# Substitutions in a nanobody against a Sel1 repeat protein

The target is a Sel1 repeat family protein from Zarconia navalis LEGE 11467, possibly a single domain of it.

Target sequence: MSSILTTAQTAYDNGNYDRALQLLLPLAEAGHAEAQCLVGSIYHLGLGSIEPNEPEAEKWYTFASDRGHGLASNNLAALIGSSDRERAKALCQLAIAQGFRHAPNSF

The site spans several helices and their adjoining loops. It includes a hydrophobic patch around target Leu45, the acidic target residues Asp13, Glu34, Glu51 and Glu54, and a surface bearing target Asn74, Asn75, Ala78 and Asn105.

Starting nanobody sequence: QVQLQESGGGLVQPGGSLRLSCTASESISPIFRMGWYRQISGKERELVARIFLGRNRIDYSDSVKGRFTITRDNTKNTVYLQMNSLKRGDTAVYYCNAFAYPGRVIYDIWGQGTQVTVSS

Folding the sequences together gives this model.
Amino acid sequence: MSSILTTAQTAYDNGNYDRALQLLLPLAEAGHAEAQCLVGSIYHLGLGSIEPNEPEAEKWYTFASDRGHGLASNNLAALIGSSDRERAKALCQLAIAQGFRHAPNSF
Amino acid sequence: QVQLQESGGGLVQPGGSLRLSCTASESISPIFRMGWYRQISGKERELVARIFLGRNRIDYSDSVKGRFTITRDNTKNTVYLQMNSLKRGDTAVYYCNAFAYPGRVIYDIWGQGTQVTVSS
Repeated sequence: MSSILTTAQTAYDNGNYDRALQLLLPLAEAGHAEAQCLVGSIYHLGLGSIEPNEPEAEKWYTFASDRGHGLASNNLAALIGSSDRERAKALCQLAIAQGFRHAPNSF
Repeated sequence: QVQLQESGGGLVQPGGSLRLSCTASESISPIFRMGWYRQISGKERELVARIFLGRNRIDYSDSVKGRFTITRDNTKNTVYLQMNSLKRGDTAVYYCNAFAYPGRVIYDIWGQGTQVTVSS
């Protein structure tokens, strides 16, 4: 399981998004927050052969955010920031509490 | 930090045209998506048009489709919004937006906004 996740993360980081998604989906369905975050990003940005799909991205980011994944909370804030400014601000604060340490988005 | 500068807003009569531009103050790399959103007074921001860099995909909201055209000049870090056949309902503050994703973090970058007023 962890070696499959590492392989999927490497594929993602190398831009092999279709392969990454193939490996990540079973892990995300099993509840692995890191996999859920990356699946969310693939749908959010429309990576590889996947068309952008914001409802699907929101679903996966929300699962990861609920499991304490700070990066997922940050990326969820970016996803909804144009339509729900107050919730996006709250998600940025949540991301910080969850260990997100990169420069925050401004809303 | 990267900032976005909008220009080209103003007052125009119904049926008129405006061209908005948005320039990044520094190179944003990698940039995934750039676009325009608008905020009509008393409402939430809404999508107007966005362009996905590195693929042939442009999204327009239904209310502007056929009237507005988004383009990009990669050599100038600039996106444009050509706004034709303007209507009073197009009156809003127009914001440029860019998404950059160095590594796995998505940065959502917004301009200060430029006012477009369609009024006789």

Numbering is sequential along each chain and follows no antibody scheme. All structures and binding effects described here are computed, not measured. Each mutant is made from and compared with the working design, the best sequence up to that point.

## V105G

Binder Val105, in CDR3, rests against target Leu71, Phe100 and His102. Once V105G is introduced, the predicted interaction persists essentially unaltered, and the substitution is not kept.

Glycine only grazes target Leu71 and Asn75, and the binder shifts, losing its salt bridges to target Glu54. New packing, including binder Tyr107 against target Phe100, may compensate.

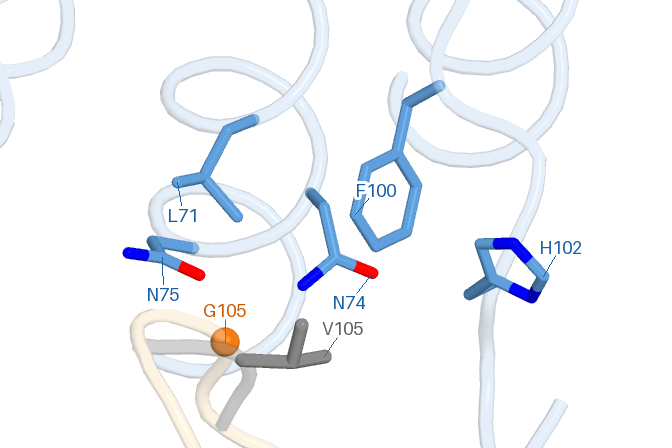
V105G beside target Leu71, Phe100 and His102, with the old side chain gray, the new residue orange and target residues blue. Here and below, any dashes link polar atoms that lie close in one sampled model; the discussion ignores those that don't recur across predictions.

## D108I

Binder Asp108, in CDR3, touches target Ala78 and forms a backbone hydrogen bond with target Asn105. The D108I mutant shows a large gain in predicted affinity and becomes the working design.

Isoleucine retains both contacts and adds packing against target Asn105 and Phe107. This surface probably prefers an uncharged side chain that reaches the aromatic ring over a carboxylate, which is costly to remove from water.

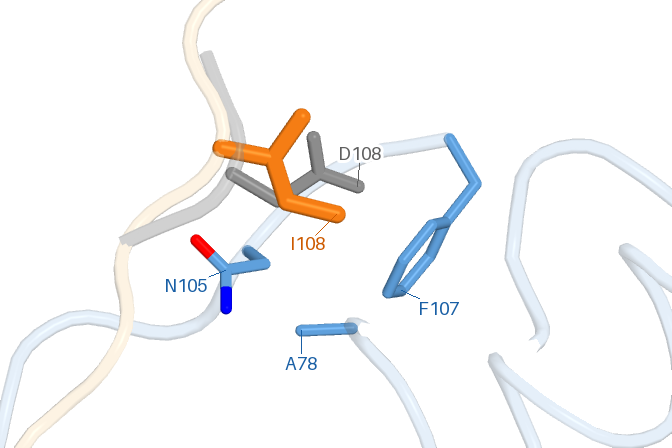
D108I beside target Ala78, Asn105 and Phe107.

## R57Y and Y101N

Binder Arg57, in CDR2, pairs with target Glu51 and contacts target Pro52. Binder Tyr101, in CDR3, hydrogen-bonds to target Tyr12 and lies against target Leu45. With R57Y and Y101N, the binder is expected to bind far less tightly, and neither is kept.

The new tyrosine merely brushes target Pro52, and the asparagine scarcely reaches target Tyr12 and Asp13. Loss of the salt bridge and of hydrophobic packing may both contribute.

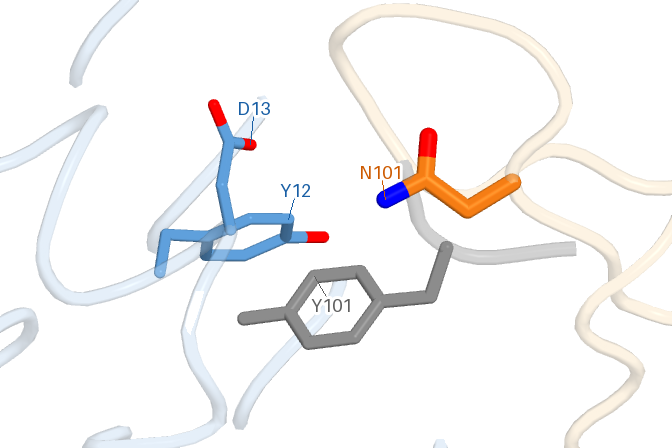
Y101N near target Tyr12 and Asp13, with the old binder overlaid on the new pose.

## F32L and Y101I

Binder Phe32, in CDR1, shares target Leu45 with binder Tyr101, which also bonds to target Tyr12. Once F32L and Y101I are introduced, the modelled interaction weakens, so the working design stands.

Isoleucine still meets target Leu45 but lacks the hydrogen bond, while leucine only skims target Leu45 and Leu47. Thinner coverage of this patch is a plausible cause, although the substitutions cannot be separated.

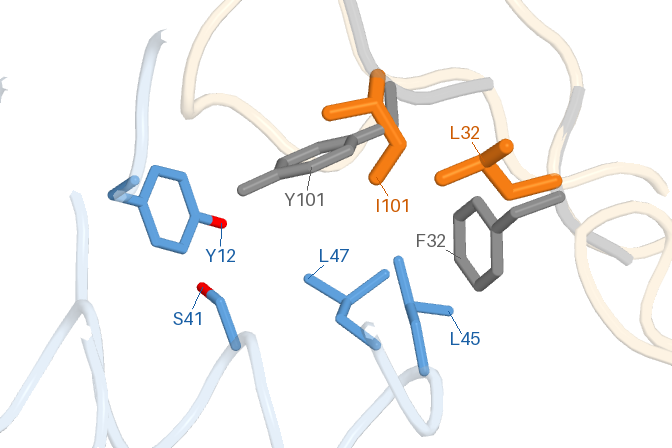
Y101I and F32L beside target Tyr12, Leu45 and Leu47.

## R55L and I106L

Binder Arg55, in CDR2, bonds to the backbone of target Gly46, Gly48 and Ile50 and pairs with target Glu51. Binder Ile106, in CDR3, contacts target His44, Leu45, Asn75 and Ala78, with backbone bonds to target Asn74, Asn75 and Asn105. The R55L and I106L mutant shows a large loss of predicted affinity and is set aside.

No reliable binding pose emerges, so new contacts cannot explain the result. Chemically, a leucine side chain cannot replace arginine's hydrogen bonds.

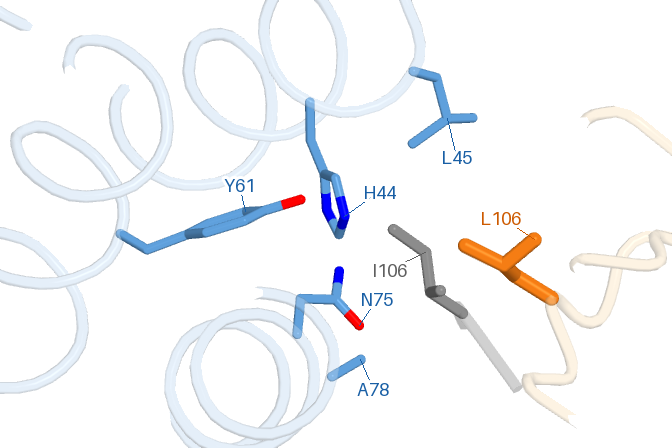
I106L overlaid on the earlier design's pose, near target His44, Leu45, Asn75 and Ala78.

## F32L and R50Y

Binder Phe32 touches target Leu45, and binder Arg50, in CDR2, forms a salt bridge with target Glu54. With F32L and R50Y, the binder is expected to bind far less tightly, and both are dropped.

Leucine hardly reaches target Leu45, and tyrosine finds no stable partner. Binder Ile106 and Ile108 also lose packing, suggesting that the disturbance spreads to CDR3.

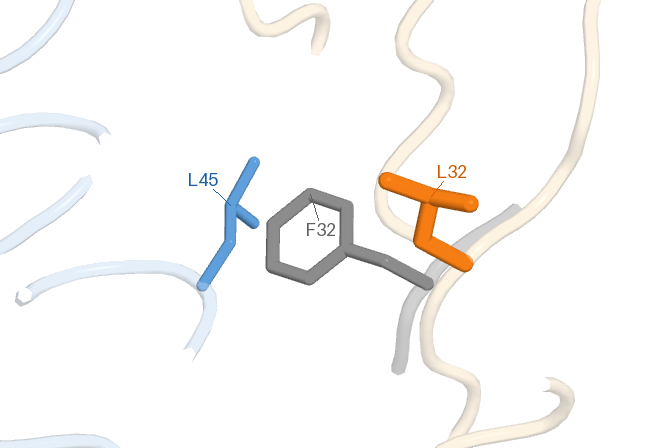
F32L beside target Leu45.

## Y101N

Binder Tyr101, which contacts target Tyr12 and Leu45, is now replaced alone. Once Y101N is introduced, the predicted interaction weakens, and tyrosine stays.

Asparagine makes only marginal contact with target Tyr12, and the binder shifts. It is probably too short and polar to cover target Leu45. The larger loss alongside R57Y suggests that replacing binder Arg57 carries its own cost.

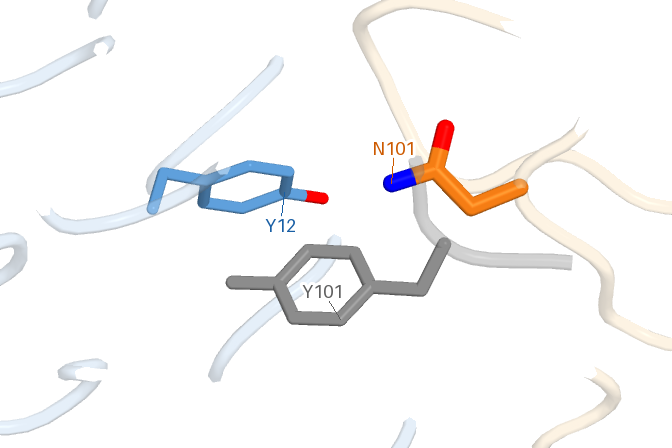
Y101N near target Tyr12, with the old binder overlaid on the new pose.

## R50Y and Y101Q

Binder Arg50 pairs with target Glu54, while binder Tyr101 spans target Tyr12 and Leu45. The R50Y and Y101Q mutant loses predicted affinity and is not carried forward.

Glutamine preserves both the hydrogen bond and the packing, whereas binder Tyr50 has no consistent target contact. The missing salt bridge is therefore the likelier cause, though it is not tested alone.

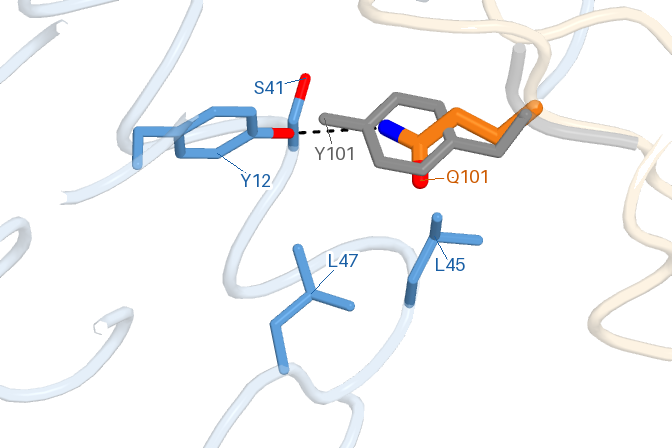
Y101Q beside target Tyr12, Ser41, Leu45 and Leu47.

## Y107G

Binder Tyr107, in CDR3, only lightly touches target His102, Ala103 and Asn105. With Y107G, the binder is expected to bind less tightly, so tyrosine is retained.

Glycine grazes target Pro104 and Asn105. Binder Val105 loses its packing on target His102, and binder Ile106 its backbone bond to target Asn105. Glycine's flexibility may loosen the segment that positions these neighbours.

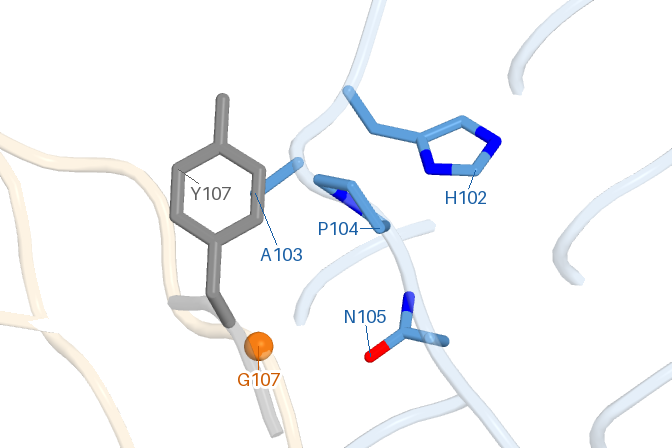
Y107G beside target His102, Ala103, Pro104 and Asn105.

## I106L and I108L

Binder Ile106 sits against target His44, Leu45, Asn75 and Ala78, and binder Ile108 against target Ala78, Asn105 and Phe107. Once I106L and I108L are introduced, the modelled interaction weakens sharply, and neither is kept.

The pose moves, leaving binder Leu106 on target Ser41 and Leu45, and binder Leu108 on target Ala78 alone. Backbone bonds to target Asn74 and Asn105 disappear. Leucine is similarly hydrophobic but branches farther from the backbone, so shape is the likely problem.

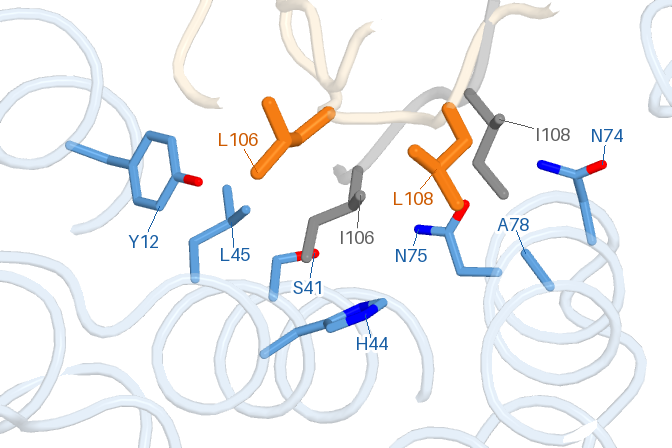
I106L and I108L near target Ser41, Leu45, Asn75 and Ala78, with the old binder overlaid on the new pose.

## R55K and Y101L

Binder Arg55 engages target Glu51 and the backbone of target Gly46, Gly48 and Ile50, while binder Tyr101 contacts target Tyr12 and Leu45. The R55K and Y101L mutant gains predicted affinity and becomes the working design.

Lysine keeps the bonds to the loop backbone without the salt bridge. Leucine gives up the bond to target Tyr12 but covers target Leu45 and Leu47, where binder Phe99 and Phe32, respectively, add packing. Better burial of this patch may explain the gain, but neither substitution is isolated.

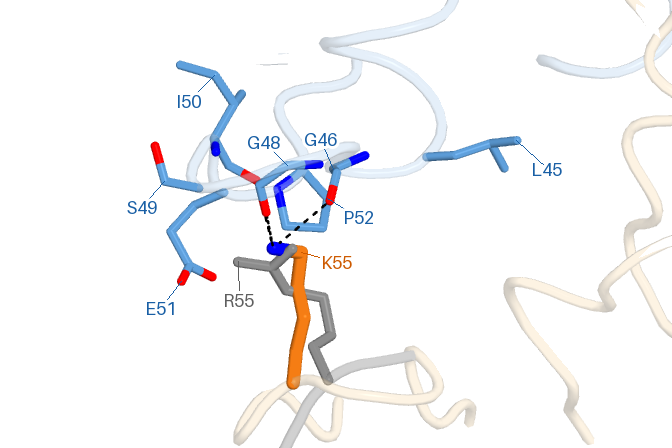
R55K beside target Gly46, Gly48, Ile50, Glu51 and Pro52.

## I106V and I108N

Binder Ile106 contacts target His44, Leu45, Asn75 and Ala78, and binder Ile108 now rests on target Asn105 and Phe107. With I106V and I108N, the binder is expected to bind more tightly, and both are carried forward.

The smaller valine keeps target Asn75 and Ala78 and regains a backbone bond to target Asn74. Asparagine lies against target Ala78 and Phe107 while hydrogen-bonding to target Ser82 and the Ala78 backbone. Together they appear to exchange some hydrophobic bulk for well-placed hydrogen bonds.

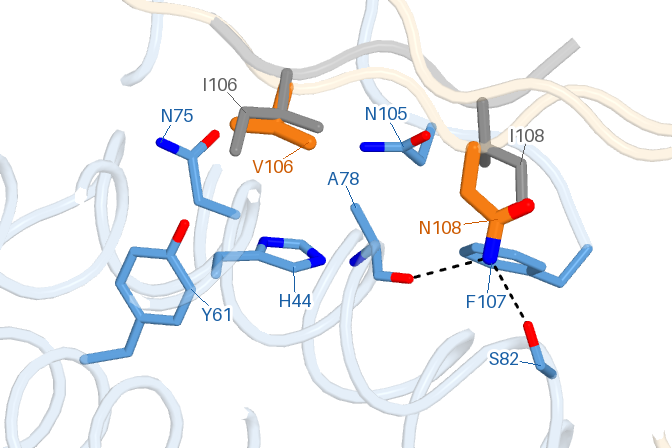
I106V and I108N beside target Asn75, Ala78, Ser82, Asn105 and Phe107.

## F32Y and R33I

In CDR1, binder Phe32 covers target Leu45 and Leu47, and binder Arg33 pairs with target Glu54. Once F32Y and R33I are introduced, the predicted interaction strengthens, and both join the working design.

Tyrosine preserves the ring packing and adds a hydrogen bond to target Tyr17, while isoleucine contacts target Leu45. Either may supply the gain. The lost salt bridge is perhaps affordable because binder Arg50 still pairs with target Glu54.

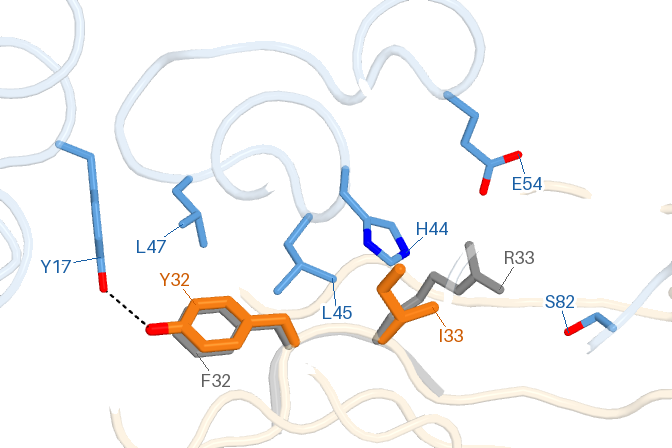
F32Y and R33I beside target Tyr17, Leu45, Leu47 and Glu54.

## R104Y and N108H

Binder Arg104, in CDR3, forms salt bridges with target Asp13 and Glu34 and lies along target Gln9, Tyr12 and Leu38. Binder Asn108 contacts target Ala78, Ser82, Asn105 and Phe107. The R104Y and N108H mutant is near parity in predicted affinity and is not adopted.

Tyrosine loses the salt bridges but hydrogen-bonds to target Asp13 and keeps much of the packing. Histidine reproduces most of asparagine's contacts. Both may be adequate replacements, or their effects may cancel.

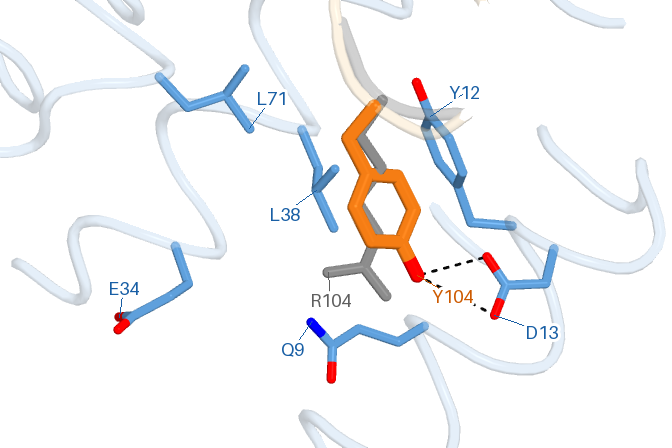
R104Y beside target Tyr12, Asp13, Glu34 and Leu38.

## K55R

Binder Lys55 bonds to the backbone of target Gly46, Gly48 and Ile50. With K55R, the binder is expected to bind about as tightly, and lysine stays.

Arginine instead bonds to the backbone of target Ser49 and pairs with target Glu51. Either cationic donor seems to suit this loop, which hints that Y101L drives the earlier joint gain.

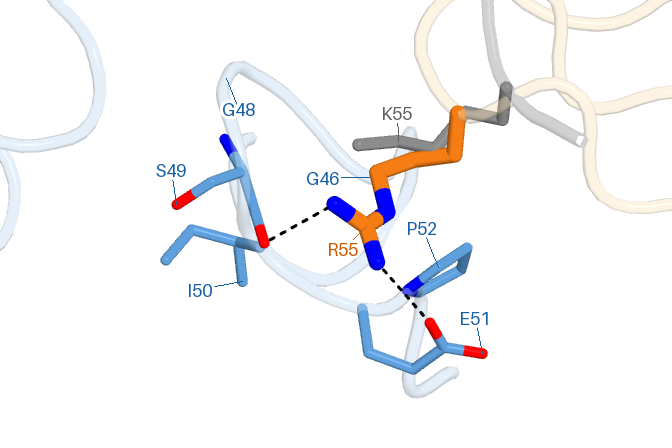
K55R beside target Gly46, Ser49, Ile50 and Glu51.

## V106I and N108D

Binder Val106 forms backbone bonds with target Asn74, Asn75 and Asn105, and binder Asn108 bonds to target Ala78, Ser82 and Asn105. The V106I and N108D mutant, which restores both starting residues, shows a large loss of predicted affinity and is discarded.

Isoleucine reaches target Ser41, His44 and Leu45 but keeps only the backbone bond to target Asn75. Aspartate retains just the packing on target Ala78. Extra bulk apparently cannot offset the lost hydrogen bonds.

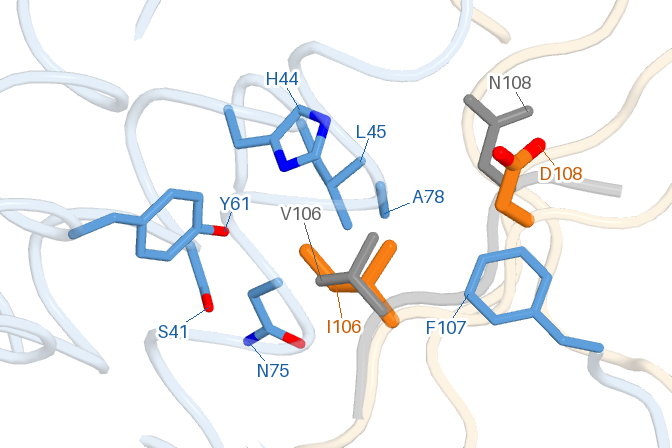
V106I and N108D beside target His44, Leu45, Asn75, Ala78 and Phe107.

## N108D

Binder Asn108, which bonds to target Ala78, Ser82 and Asn105 and touches target Phe107, is here replaced alone. With N108D, the binder is expected to bind less tightly, and asparagine stays.

Aspartate contacts only target Ala78, and binder Val106 loses its backbone bonds to target Asn74 and Asn105. The residues are similar in size, so the charge and the missing amide donor are the likely causes. The steeper loss with V106I suggests that valine also contributes.

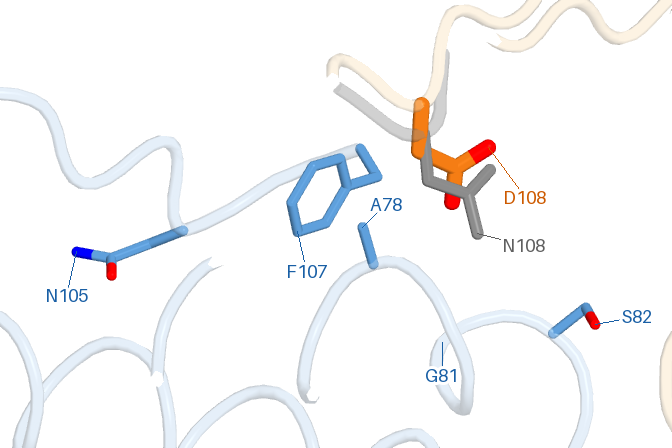
N108D beside target Ala78, Ser82, Asn105 and Phe107.

## The resulting design

The best design carries F32Y, R33I, R55K, Y101L, I106V and D108N relative to the start. It is predicted to bind far more tightly, and its interface is modelled with confidence.

Final sequence: QVQLQESGGGLVQPGGSLRLSCTASESISPIYIMGWYRQISGKERELVARIFLGKNRIDYSDSVKGRFTITRDNTKNTVYLQMNSLKRGDTAVYYCNAFALPGRVVYNIWGQGTQVTVSS

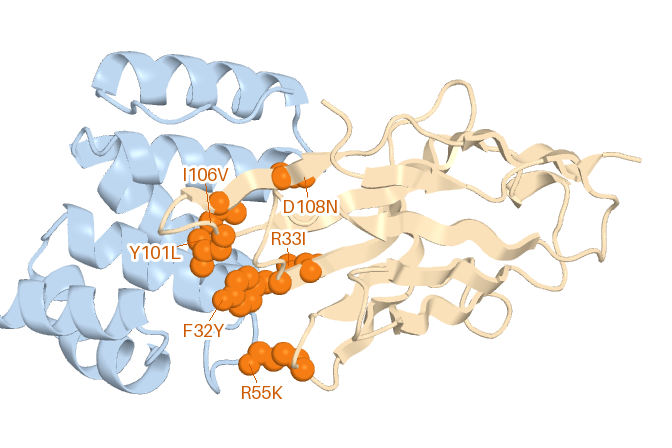
The final complex, with the target pale blue, the binder pale orange and side chains that differ from the start as orange spheres.

## What this target wants from a binder

The predictions favor hydrophobic cover over target Leu45 and Leu47, supplied by binder Tyr32, Ile33, Phe99 and Leu101, with the tyrosine hydroxyl reaching target Tyr17. They also favor a CDR3 backbone bonded to target Asn74, Asn75 and Asn105. This works best with a compact valine at binder position 106 and an uncharged residue at 108 that reaches target Phe107, preferably one that also donates a hydrogen bond.

Positive charge is favored in CDR2, with binder Arg50 facing target Glu54, and binder Arg57 and either lysine or arginine at 55 engaging the neighbouring target loop. Binder position 104 appears to suit a large side chain that combines packing with a polar contact to target Asp13.

The predictions argue against aspartate at binder position 108, asparagine at 101 and glycine at 107. Leucine at 32, 55, 106 or 108 and tyrosine at 50 or 57 also accompany predicted losses, although only paired substitutions support those cautions.